Nanobody substitutions against an alphaproteobacterial cupin domain protein

The site on this target, a cupin domain-containing protein from Alphaproteobacteria, posed a problem of mixed chemistry. Arginines and histidines lay among aromatic and aliphatic side chains, many of them on loops, so a binder had to cover nonpolar surface while still offering partners to charged and polar groups.

Target sequence: MRLPRFIVGWLCDALIGSVAARRRPDVTIGVRTATDYARPGSRLPAGEEPYLERWWVIPRNRWFNVYLHTIHRSDDDRALHDHPWANMSIVLAGGYLEHRHGQPPAERRPGDVVLRGATAAHRLEILDPRPCWTLFVTGRITRLWGFHCPRGWIPHTNFNARDELGLTQGCGEDQEVRP

Starting nanobody (VHH) sequence: DVQLVESGGGLVQAGGSLRLSCAASGFTISESLMYWGRQAPGKGREWVSGILHDSDQKAYASSVKGRFTISRDNAKNTLYLQMNNLKPEDTALYYCVKTDYYDSPYYQLNDEFDYWGQGTQVTVSS

This is the structural model for those sequences.
């Protein structure tokens, strides 16, 4: 599904021009990639810019949330991840390739509306020009989320756990996952 | 007001067992994402285990896999951590956590959105 250009323009003005232009993000997130496993102090693209910035468009609550995002770099390419809630994203500016199990990457461009169940696994590869801006709507939490590794699903806390060198495990030794 | 009160810690020999409890008030644990964290002396906080509010889905840190079991009793509004085959490296202050932050693929512990108990000390002698 793709929204008409004038609707996208109106959304950009209302969200980017009003929300993002007037205040700092409520959340800024960085991440190490697999290429930084070996050495503390390796140069990281994320070290110079955020991975993701988030504005709370409405007050946060337990039933649903509405976020404005910038996505400055691609998701960790070591595994696809899922989410704790069903979600919808609208691409406002920029774009990305959405990688999914057993499918060719899907190109997402301004106006594209993407609905995902909580268990839908993906990763985003950000296209130039950066950042990609999205409106992101979530439902309520229905599950723990994590990464789809070759040995099976692991919770995000295991994937993101850091070793003594400050490097994230990624899919390393798979941890027991219990429903 | 959210309150979390941990109990059940103590001194135990390596190989022993303890069961931690976290009595929650000011909210219903069946409506929140709950987890156990720990902090060893001189170290940062570490996530240990989590449980989803509406299902049997549970997750564990690699260091405790197969030894620890998270559970809850919704009628008592209480979270539990059964710790078996304890090791000296499990020595830490253990605390339960309620979080209102629900989304990043790269979740990190975040004081701004987490509510913490005061903790219960677990000391494992060799």
């Amino acid at each position: 599904m793709r929204l008409p250009r004038f609707i996208v323009g109106w959304l950009c003005d209302a969200l980017i021009g009003s929300v993002a232009a007037r205040r700092r993000p409520d959340v800024t997130i960085g991440v190490r990639t697999a290429t930084d496993y070996a050495r503390p102090g390796s140069r990281l693209p994320a070290g110079e810019e955020p991975y993701l910035e988030r504005w709370w468009v409405i007050p946060r609550n337990r039933w649903f949330n509405v976020y404005l995002h910038t996505i400055h770099r691609s998701d960790d390419d070591r595994a696809l991840h899922d989410h704790p809630w069903a979600n919808m994203s609208i691409v406002l500016a920029g774009g990305y390739l959405e990688h999914r199990h057993g499918q060719p990457p899907a190109e997402r461009r301004p106006g594209d509306v993407v609905l995902r169940g909580a268990t839908a696994a993906h990763r985003l590869e950000i296209l130039d020009p950066r950042p990609c801006w999205t409106l992101f709507v979530t439902g309520r939490i229905t599950r723990l989320w994590g990464f789809h590794c070759p040995r099976g699903w692991i919770p995000h806390t295991n994937f993101n756990a850091r070793d003594e060198l400050g490097l994230t495990q990624g899919c390393g030794e798979d941890q027991e996952v219990r429903p | 007001d959210v309150q979390l009160v941990e109990s059940g810690g103590g001194l135990v020999q390596a190989g022993g067992s303890l069961r931690l409890s976290c009595a929650a008030s000011g909210f219903t644990i069946s409506e929140s994402l709950m987890y156990w964290g720990r902090q060893a002396p001189g170290k940062g906080r570490e996530w240990v285990s989590g449980i989803l509010h509406d299902s049997d889905q549970k997750a564990y840190a690699s260091s405790v896999k197969g030894r620890f079991t998270i559970s809850r009793d919704n009628a008592k509004n209480t979270l539990y951590l059964q710790m078996n085959n304890l090791k000296p490296e499990d020595t830490a202050l253990y605390y339960c956590v309620k979080t209102d932050y629900y989304d990043s693929p790269y979740y990190q512990l975040n004081d701004e959105f987490d509510y913490w108990g005061q903790g219960t000390q677990v000391t494992v002698s060799s």

All structures and binding outcomes here were computed, and none was measured. Residues were numbered sequentially along each chain rather than by an antibody scheme.

In the starting model, the binder's CDR2 lay along the target loop from Arg140 to Leu144, its framework met the stretch from Pro155 to Asn158, and its CDR3 reached target Arg54, Trp85 and Trp145. This design served as the first lead.

Step 1. What Q57W did to predicted binding, relative to the current lead, was reduce it. Binder Gln57 in CDR2 had rested against target Leu144, whereas the tryptophan variant could not be placed reliably on the target. The indole may have been too bulky beside that loop, and glutamine was kept.

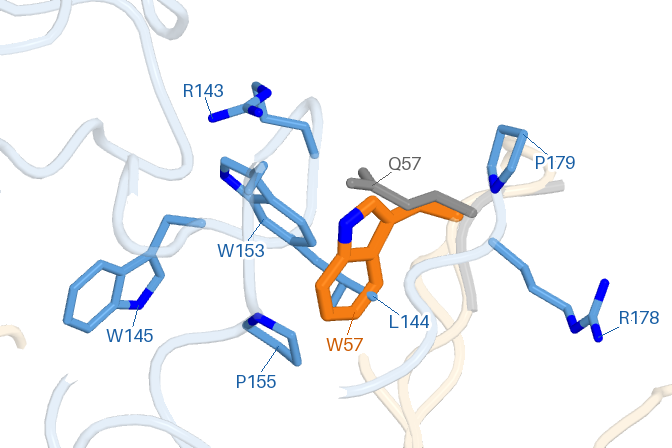
Q57W near target Arg143, Leu144 and Trp153, overlaid on the earlier pose, with the old side chain gray, the new one orange and target residues blue. In every panel, a dashed line is a polar contact in that particular model; a bond that most other predictions lack is treated as absent in the text.

Step 2. For modelled binding to the target, D100S with Y101F was harmful. Both CDR3 residues had only grazed target Arg60, yet the variant gave no dependable binding geometry. Removing a carboxylate and a phenolic hydroxyl near an arginine may have cost electrostatic attraction, though the two effects could not be separated. Neither substitution was kept.

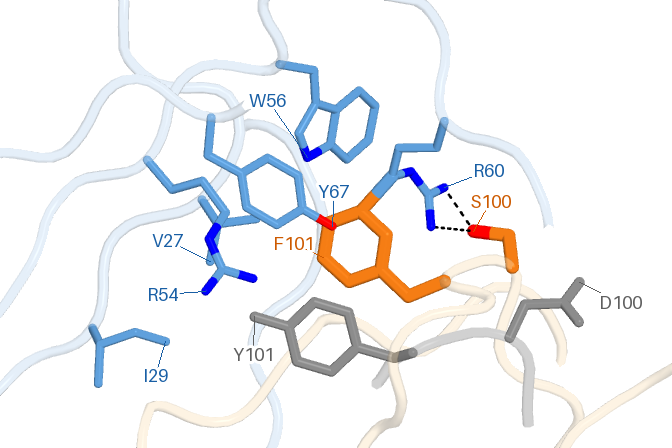
D100S and Y101F with target Arg54, Trp56, Arg60 and Tyr67.

Step 3. In the G50S and L52Q variant, the predicted interaction was weakened. In CDR2, binder Gly50 had brushed target Leu144, and binder Leu52 had lain against target Thr142 and Arg143. The new complex was too uncertain to read. Crowding at position 50 or added polarity at position 52 could have disturbed the fit, and the pair was dropped.

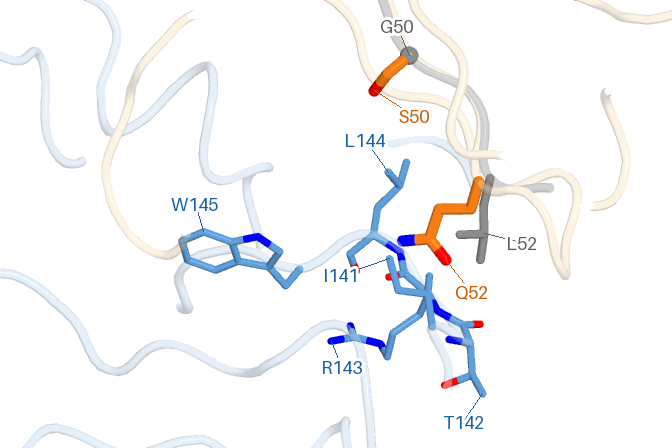
G50S and L52Q overlaid on the earlier pose, beside target Thr142, Arg143 and Leu144.

Step 4. When the binder took on D103N and Y107N, the computed result was a loss in binding strength. In CDR3, Asp103 had formed a salt bridge with target Arg54 and touched Trp85, while binder Tyr107 had leaned on target His156 and Thr157. No trustworthy pose emerged. The pair removed both a charge and an aromatic ring, either of which could have mattered, and the lead was unchanged.

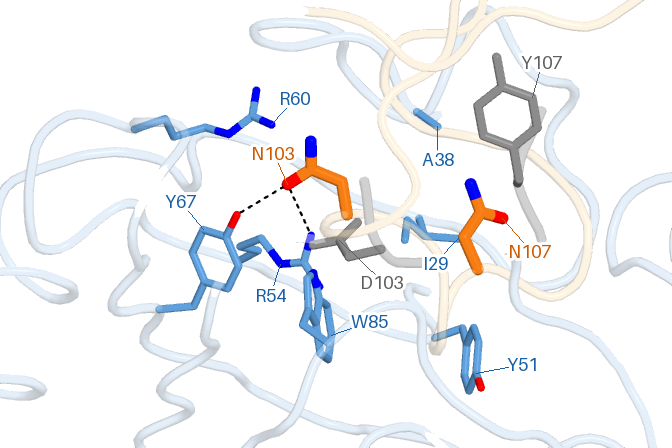
D103N and Y107N with target Tyr51, Arg54, Arg60 and Trp85.

Step 5. Mutant S104F left predicted binding about the same. Binder Ser104 in CDR3 had made only glancing contact with target Trp145, and the phenylalanine settled against target Val27 and Ala38 instead. This new nonpolar contact brought no evident net benefit, so serine stayed in the current lead.

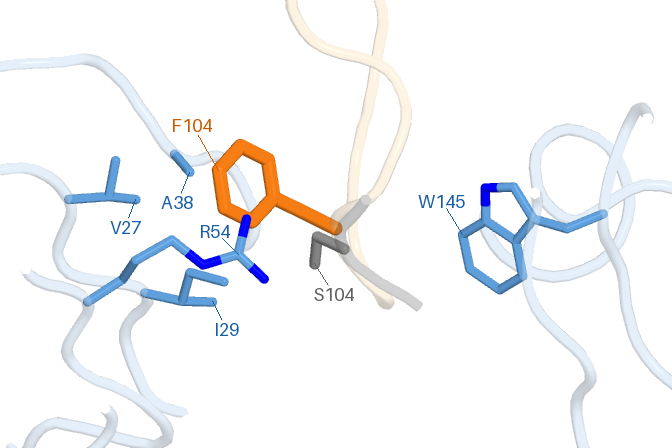
S104F with target Val27, Ala38 and Trp145.

Step 6. The call for L52F was that predicted binding went down. The packing of binder Leu52 against target Thr142 and Arg143 gave way to an uncertain placement. Since phenylalanine was also nonpolar, size or shape seemed to matter at this CDR2 position, and leucine was retained.

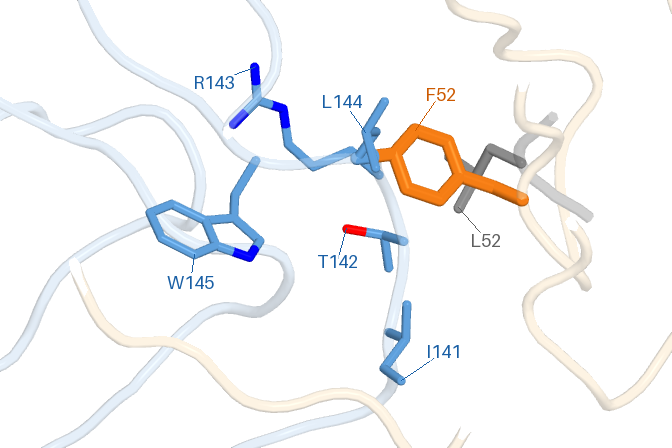
L52F beside target Ile141, Thr142, Arg143 and Leu144.

Step 7. What D103E with Y107I did to modelled binding was lower it. No reliable structure showed whether the salt bridge to target Arg54 or the packing against target His156 and Thr157 survived. Glutamate kept the charge but lengthened its reach, and isoleucine replaced a flat ring with a branched chain. Either could have spoiled the fit, and both were discarded.

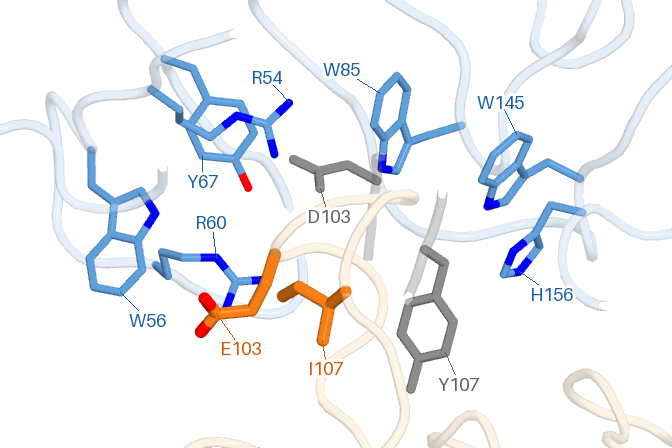
D103E and Y107I overlaid on the earlier pose, with target Arg54, Arg60, Trp85 and His156.

Step 8. For predicted binding, D103M was detrimental. Here binder Asp103 was changed alone, and the variant found no convincing position on the target. Methionine could in principle have covered target Trp85 but could not pair with Arg54, which suggested that the carboxylate was important. Aspartate remained.

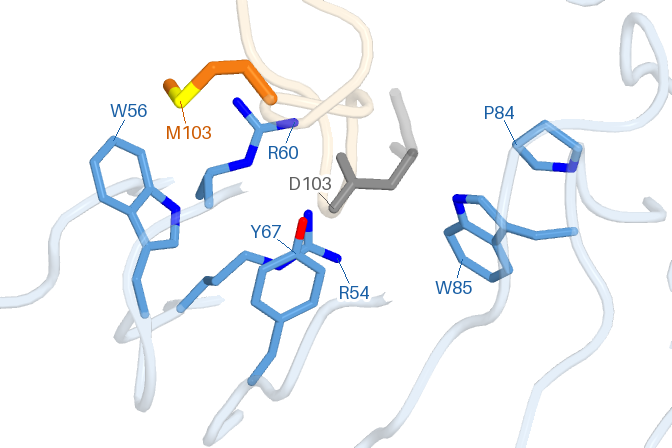
D103M overlaid on the earlier pose, near target Arg54, Arg60 and Trp85.

Step 9. In the F113W variant, the computed interaction was roughly preserved. Binder Phe113 in CDR3 had contacted target Trp56, while the larger indole lay on the target loop at Ala38, Arg39 and Pro40. One patch was apparently traded for another of similar worth, and the substitution was not carried forward.

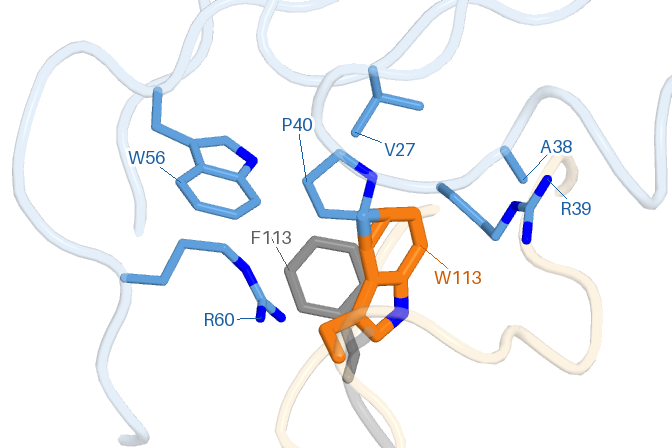
F113W with target Ala38, Arg39, Pro40 and Trp56.

Step 10. With the binder taking on D103Y, the expected result was weaker binding. The aspartate's contacts with target Arg54 and Trp85 had no readable counterpart, because the new pose was uncertain. A neutral aromatic side chain thus failed as methionine had, consistent with a need for a compact anion. The starting design remained the current lead.

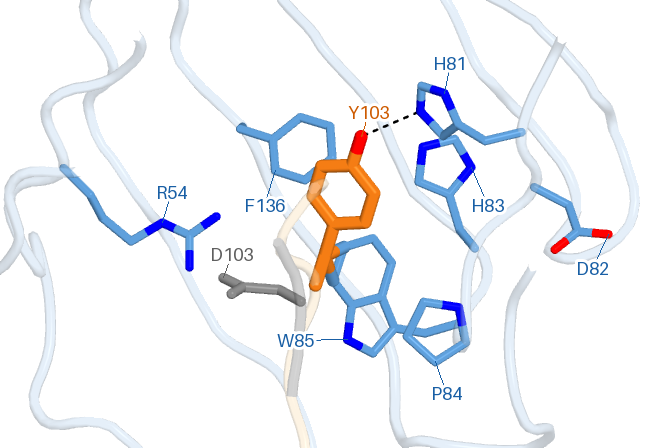
D103Y among target Arg54, His81, His83 and Trp85.

Step 11. Mutant S104W with Q108K showed greatly enhanced predicted binding. Where serine had skimmed target Trp145, binder Trp104 nestled among target Leu52, His81, His83, Trp85 and Trp145, with a hydrogen bond to His81 and a backbone hydrogen bond to Arg54. Binder Gln108, also in CDR3, had lacked a steady partner, and the lysine only brushed target Asp36 and Tyr37. The pose shifted: binder Tyr102 gained packing against target Leu144, binder Tyr102 and Asp103 gained hydrogen bonds to target Trp145, and binder Tyr106 left target Tyr51. The contacts pointed to the indole filling an aromatic pocket, but this step alone could not apportion credit. The double variant became the current lead.

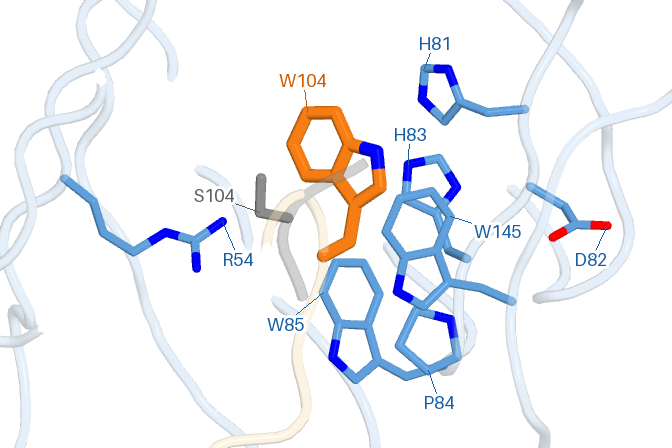
S104W with target Arg54, His81, His83, Trp85 and Trp145.

Step 12. The call for W104Y was that modelled binding fell. Tyrosine touched target Pro84 and Trp145 but lacked the indole's contacts with Leu52, His81, His83 and Trp85. The pose moved, and although binder Phe113 reached target Pro40, binder Leu33 and Tyr102 both lost target Leu144. An aromatic ring with a hydrogen-bond donor was apparently insufficient without the shape of the indole, so tryptophan was kept.

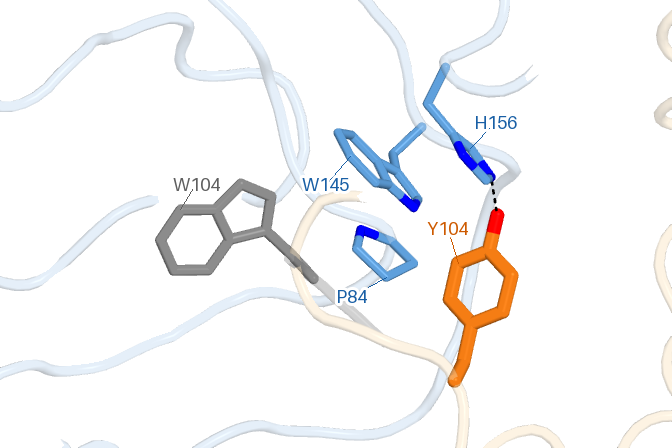
W104Y with target Pro84, Trp145 and His156, the earlier binder overlaid on the new pose.

Step 13. What N110S did to predicted binding, relative to the current lead, was improve it. Binder Asn110 in CDR3 had no persistent contact, and serine scarcely reached target Arg39, so direct contacts did not explain the gain. Elsewhere, binder Lys108 formed a backbone-to-backbone hydrogen bond with target Thr35, binder Phe113 met target Pro40, and binder Leu52 replaced Leu33 against target Leu144. The smaller residue may have let CDR3 settle more favorably. This variant became the current lead.

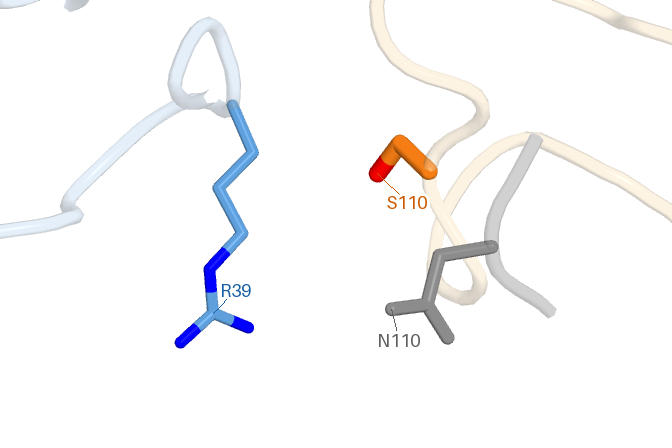
N110S beside target Arg39, the earlier binder overlaid on the new pose.

Step 14. For computed binding, W104S was severely harmful. Serine gave up the pocket packing and the hydrogen bonds, leaving only faint contact with target Arg54, Trp85 and Trp145. Binder Pro105 and Tyr106 moved off target Ile29 and Ala38 and back to their early partners, Trp145 and Tyr51. Because Lys108 and Ser110 were still in the binder, this reversion isolated a large contribution from Trp104, which was retained.

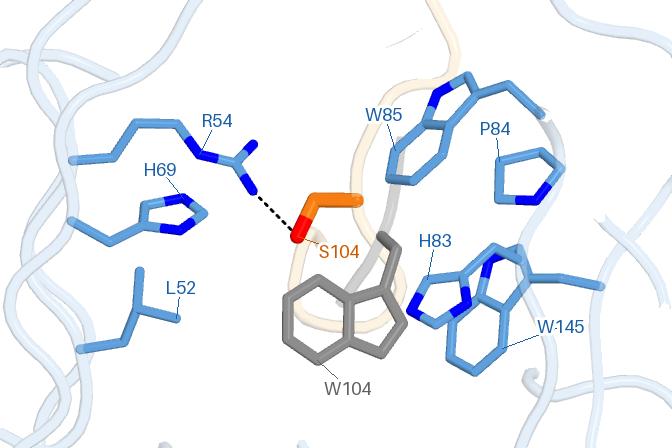
W104S with target Leu52, Arg54, His83, Trp85 and Trp145.

Step 15. In the W104F and P105V variant, the predicted interaction was greatly weakened. Binder Trp104 had filled the pocket and Pro105 had rested on target Ile29, but the variant could not be positioned with confidence. Phenylalanine lacked the indole's breadth and its NH, while valine removed proline's restraint on the backbone. Both may have contributed, and neither was adopted.

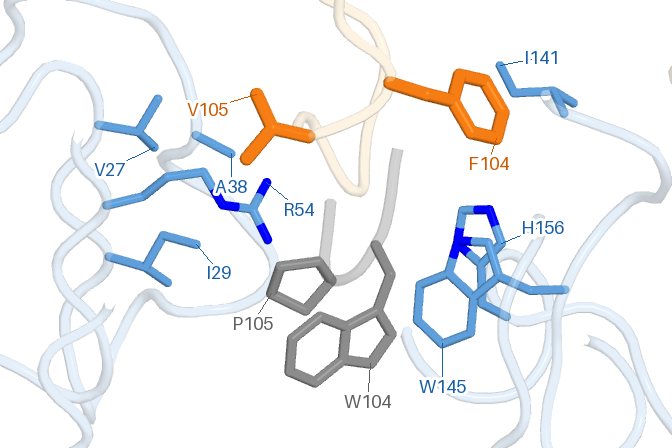
W104F and P105V overlaid on the earlier pose, with target Val27, Ile29, Arg54 and Trp145.

Step 16. When the binder took on Q57Y, the result was a large loss of modelled binding. Like glutamine, tyrosine lay against target Arg143 and Leu144 and hydrogen-bonded to the Leu144 backbone, so its own contacts did not account for the loss. However, binder Leu52 lost target Arg143 and Leu144, and binder His53 lost target Ile141, while binder Leu109 gained target Trp56. As perhaps with tryptophan at this position, a bulky ring may have eased CDR2 away from the loop. Glutamine stayed.

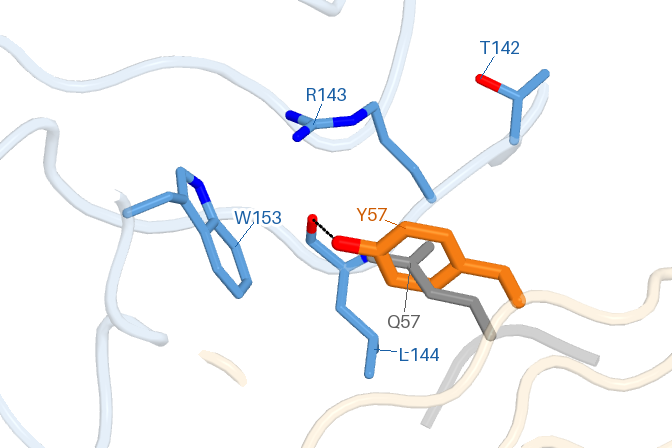
Q57Y with target Thr142, Arg143, Leu144 and Trp153.

Step 17. Mutant I29V with W104A showed sharply diminished predicted binding. Binder position 29 in CDR1 had no lasting target contact before or after. Ala104 kept the backbone hydrogen bond to target Arg54 and still touched His83, Pro84 and Trp145, but lost target Leu52, His81 and Trp85. Hydrogen bonds from binder Tyr102 to target His156 and from binder Asp103 to target Trp145 also disappeared. Given the other variants at position 104, the missing indole was the likelier cause, though it was not isolated here. The pair was rejected.

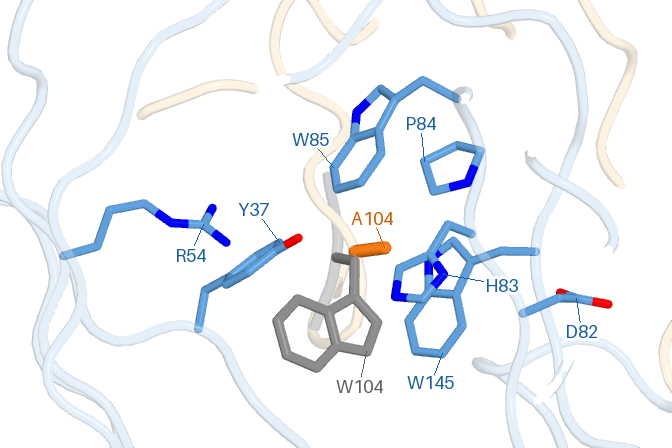
W104A with target Arg54, His83, Pro84, Trp85 and Trp145.

The best design overall came from step 13 and carried S104W, Q108K and N110S. It was predicted to bind far better than the starting nanobody, with moderate confidence in the modelled interface.

Final sequence: DVQLVESGGGLVQAGGSLRLSCAASGFTISESLMYWGRQAPGKGREWVSGILHDSDQKAYASSVKGRFTISRDNAKNTLYLQMNNLKPEDTALYYCVKTDYYDWPYYKLSDEFDYWGQGTQVTVSS

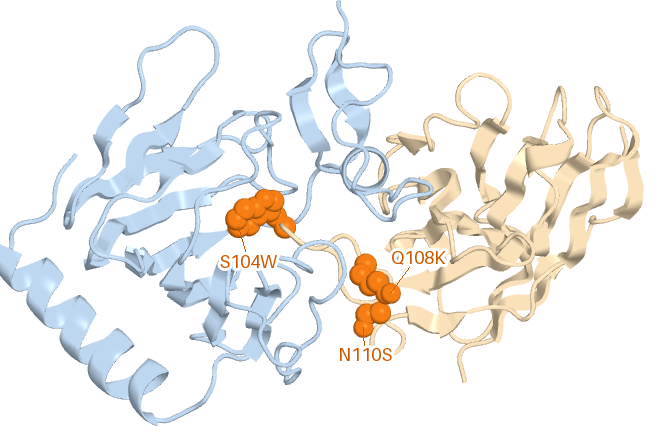
The whole final complex, with the target pale blue, the binder pale orange and the side chains that differ from the start as orange spheres.

The predictions most clearly favored tryptophan at binder position 104, seated among target Leu52, His81, His83, Pro84, Trp85 and Trp145 and hydrogen-bonded to His81. Next to it they favored Asp103, which in the final model formed salt bridges with target Arg54 and Arg60. Every variant that replaced either residue fared worse. Serine was preferred to asparagine at position 110, probably indirectly, while the value of Lys108 was never tested alone. Binder Tyr102, Tyr106, Tyr107 and Phe113 supplied the surrounding aromatic packing, and position 113 tolerated tryptophan in the starting design.

Along the target loop from Arg140 to Leu144, the models favored medium-sized CDR2 side chains, leucine at 52 and glutamine at 57, with binder Asp54 paired to target Arg140. They argued against aromatic bulk at binder positions 52 and 57, against a neutral residue at 103, and against exchanging the indole at 104 for a smaller side chain, even an aromatic one.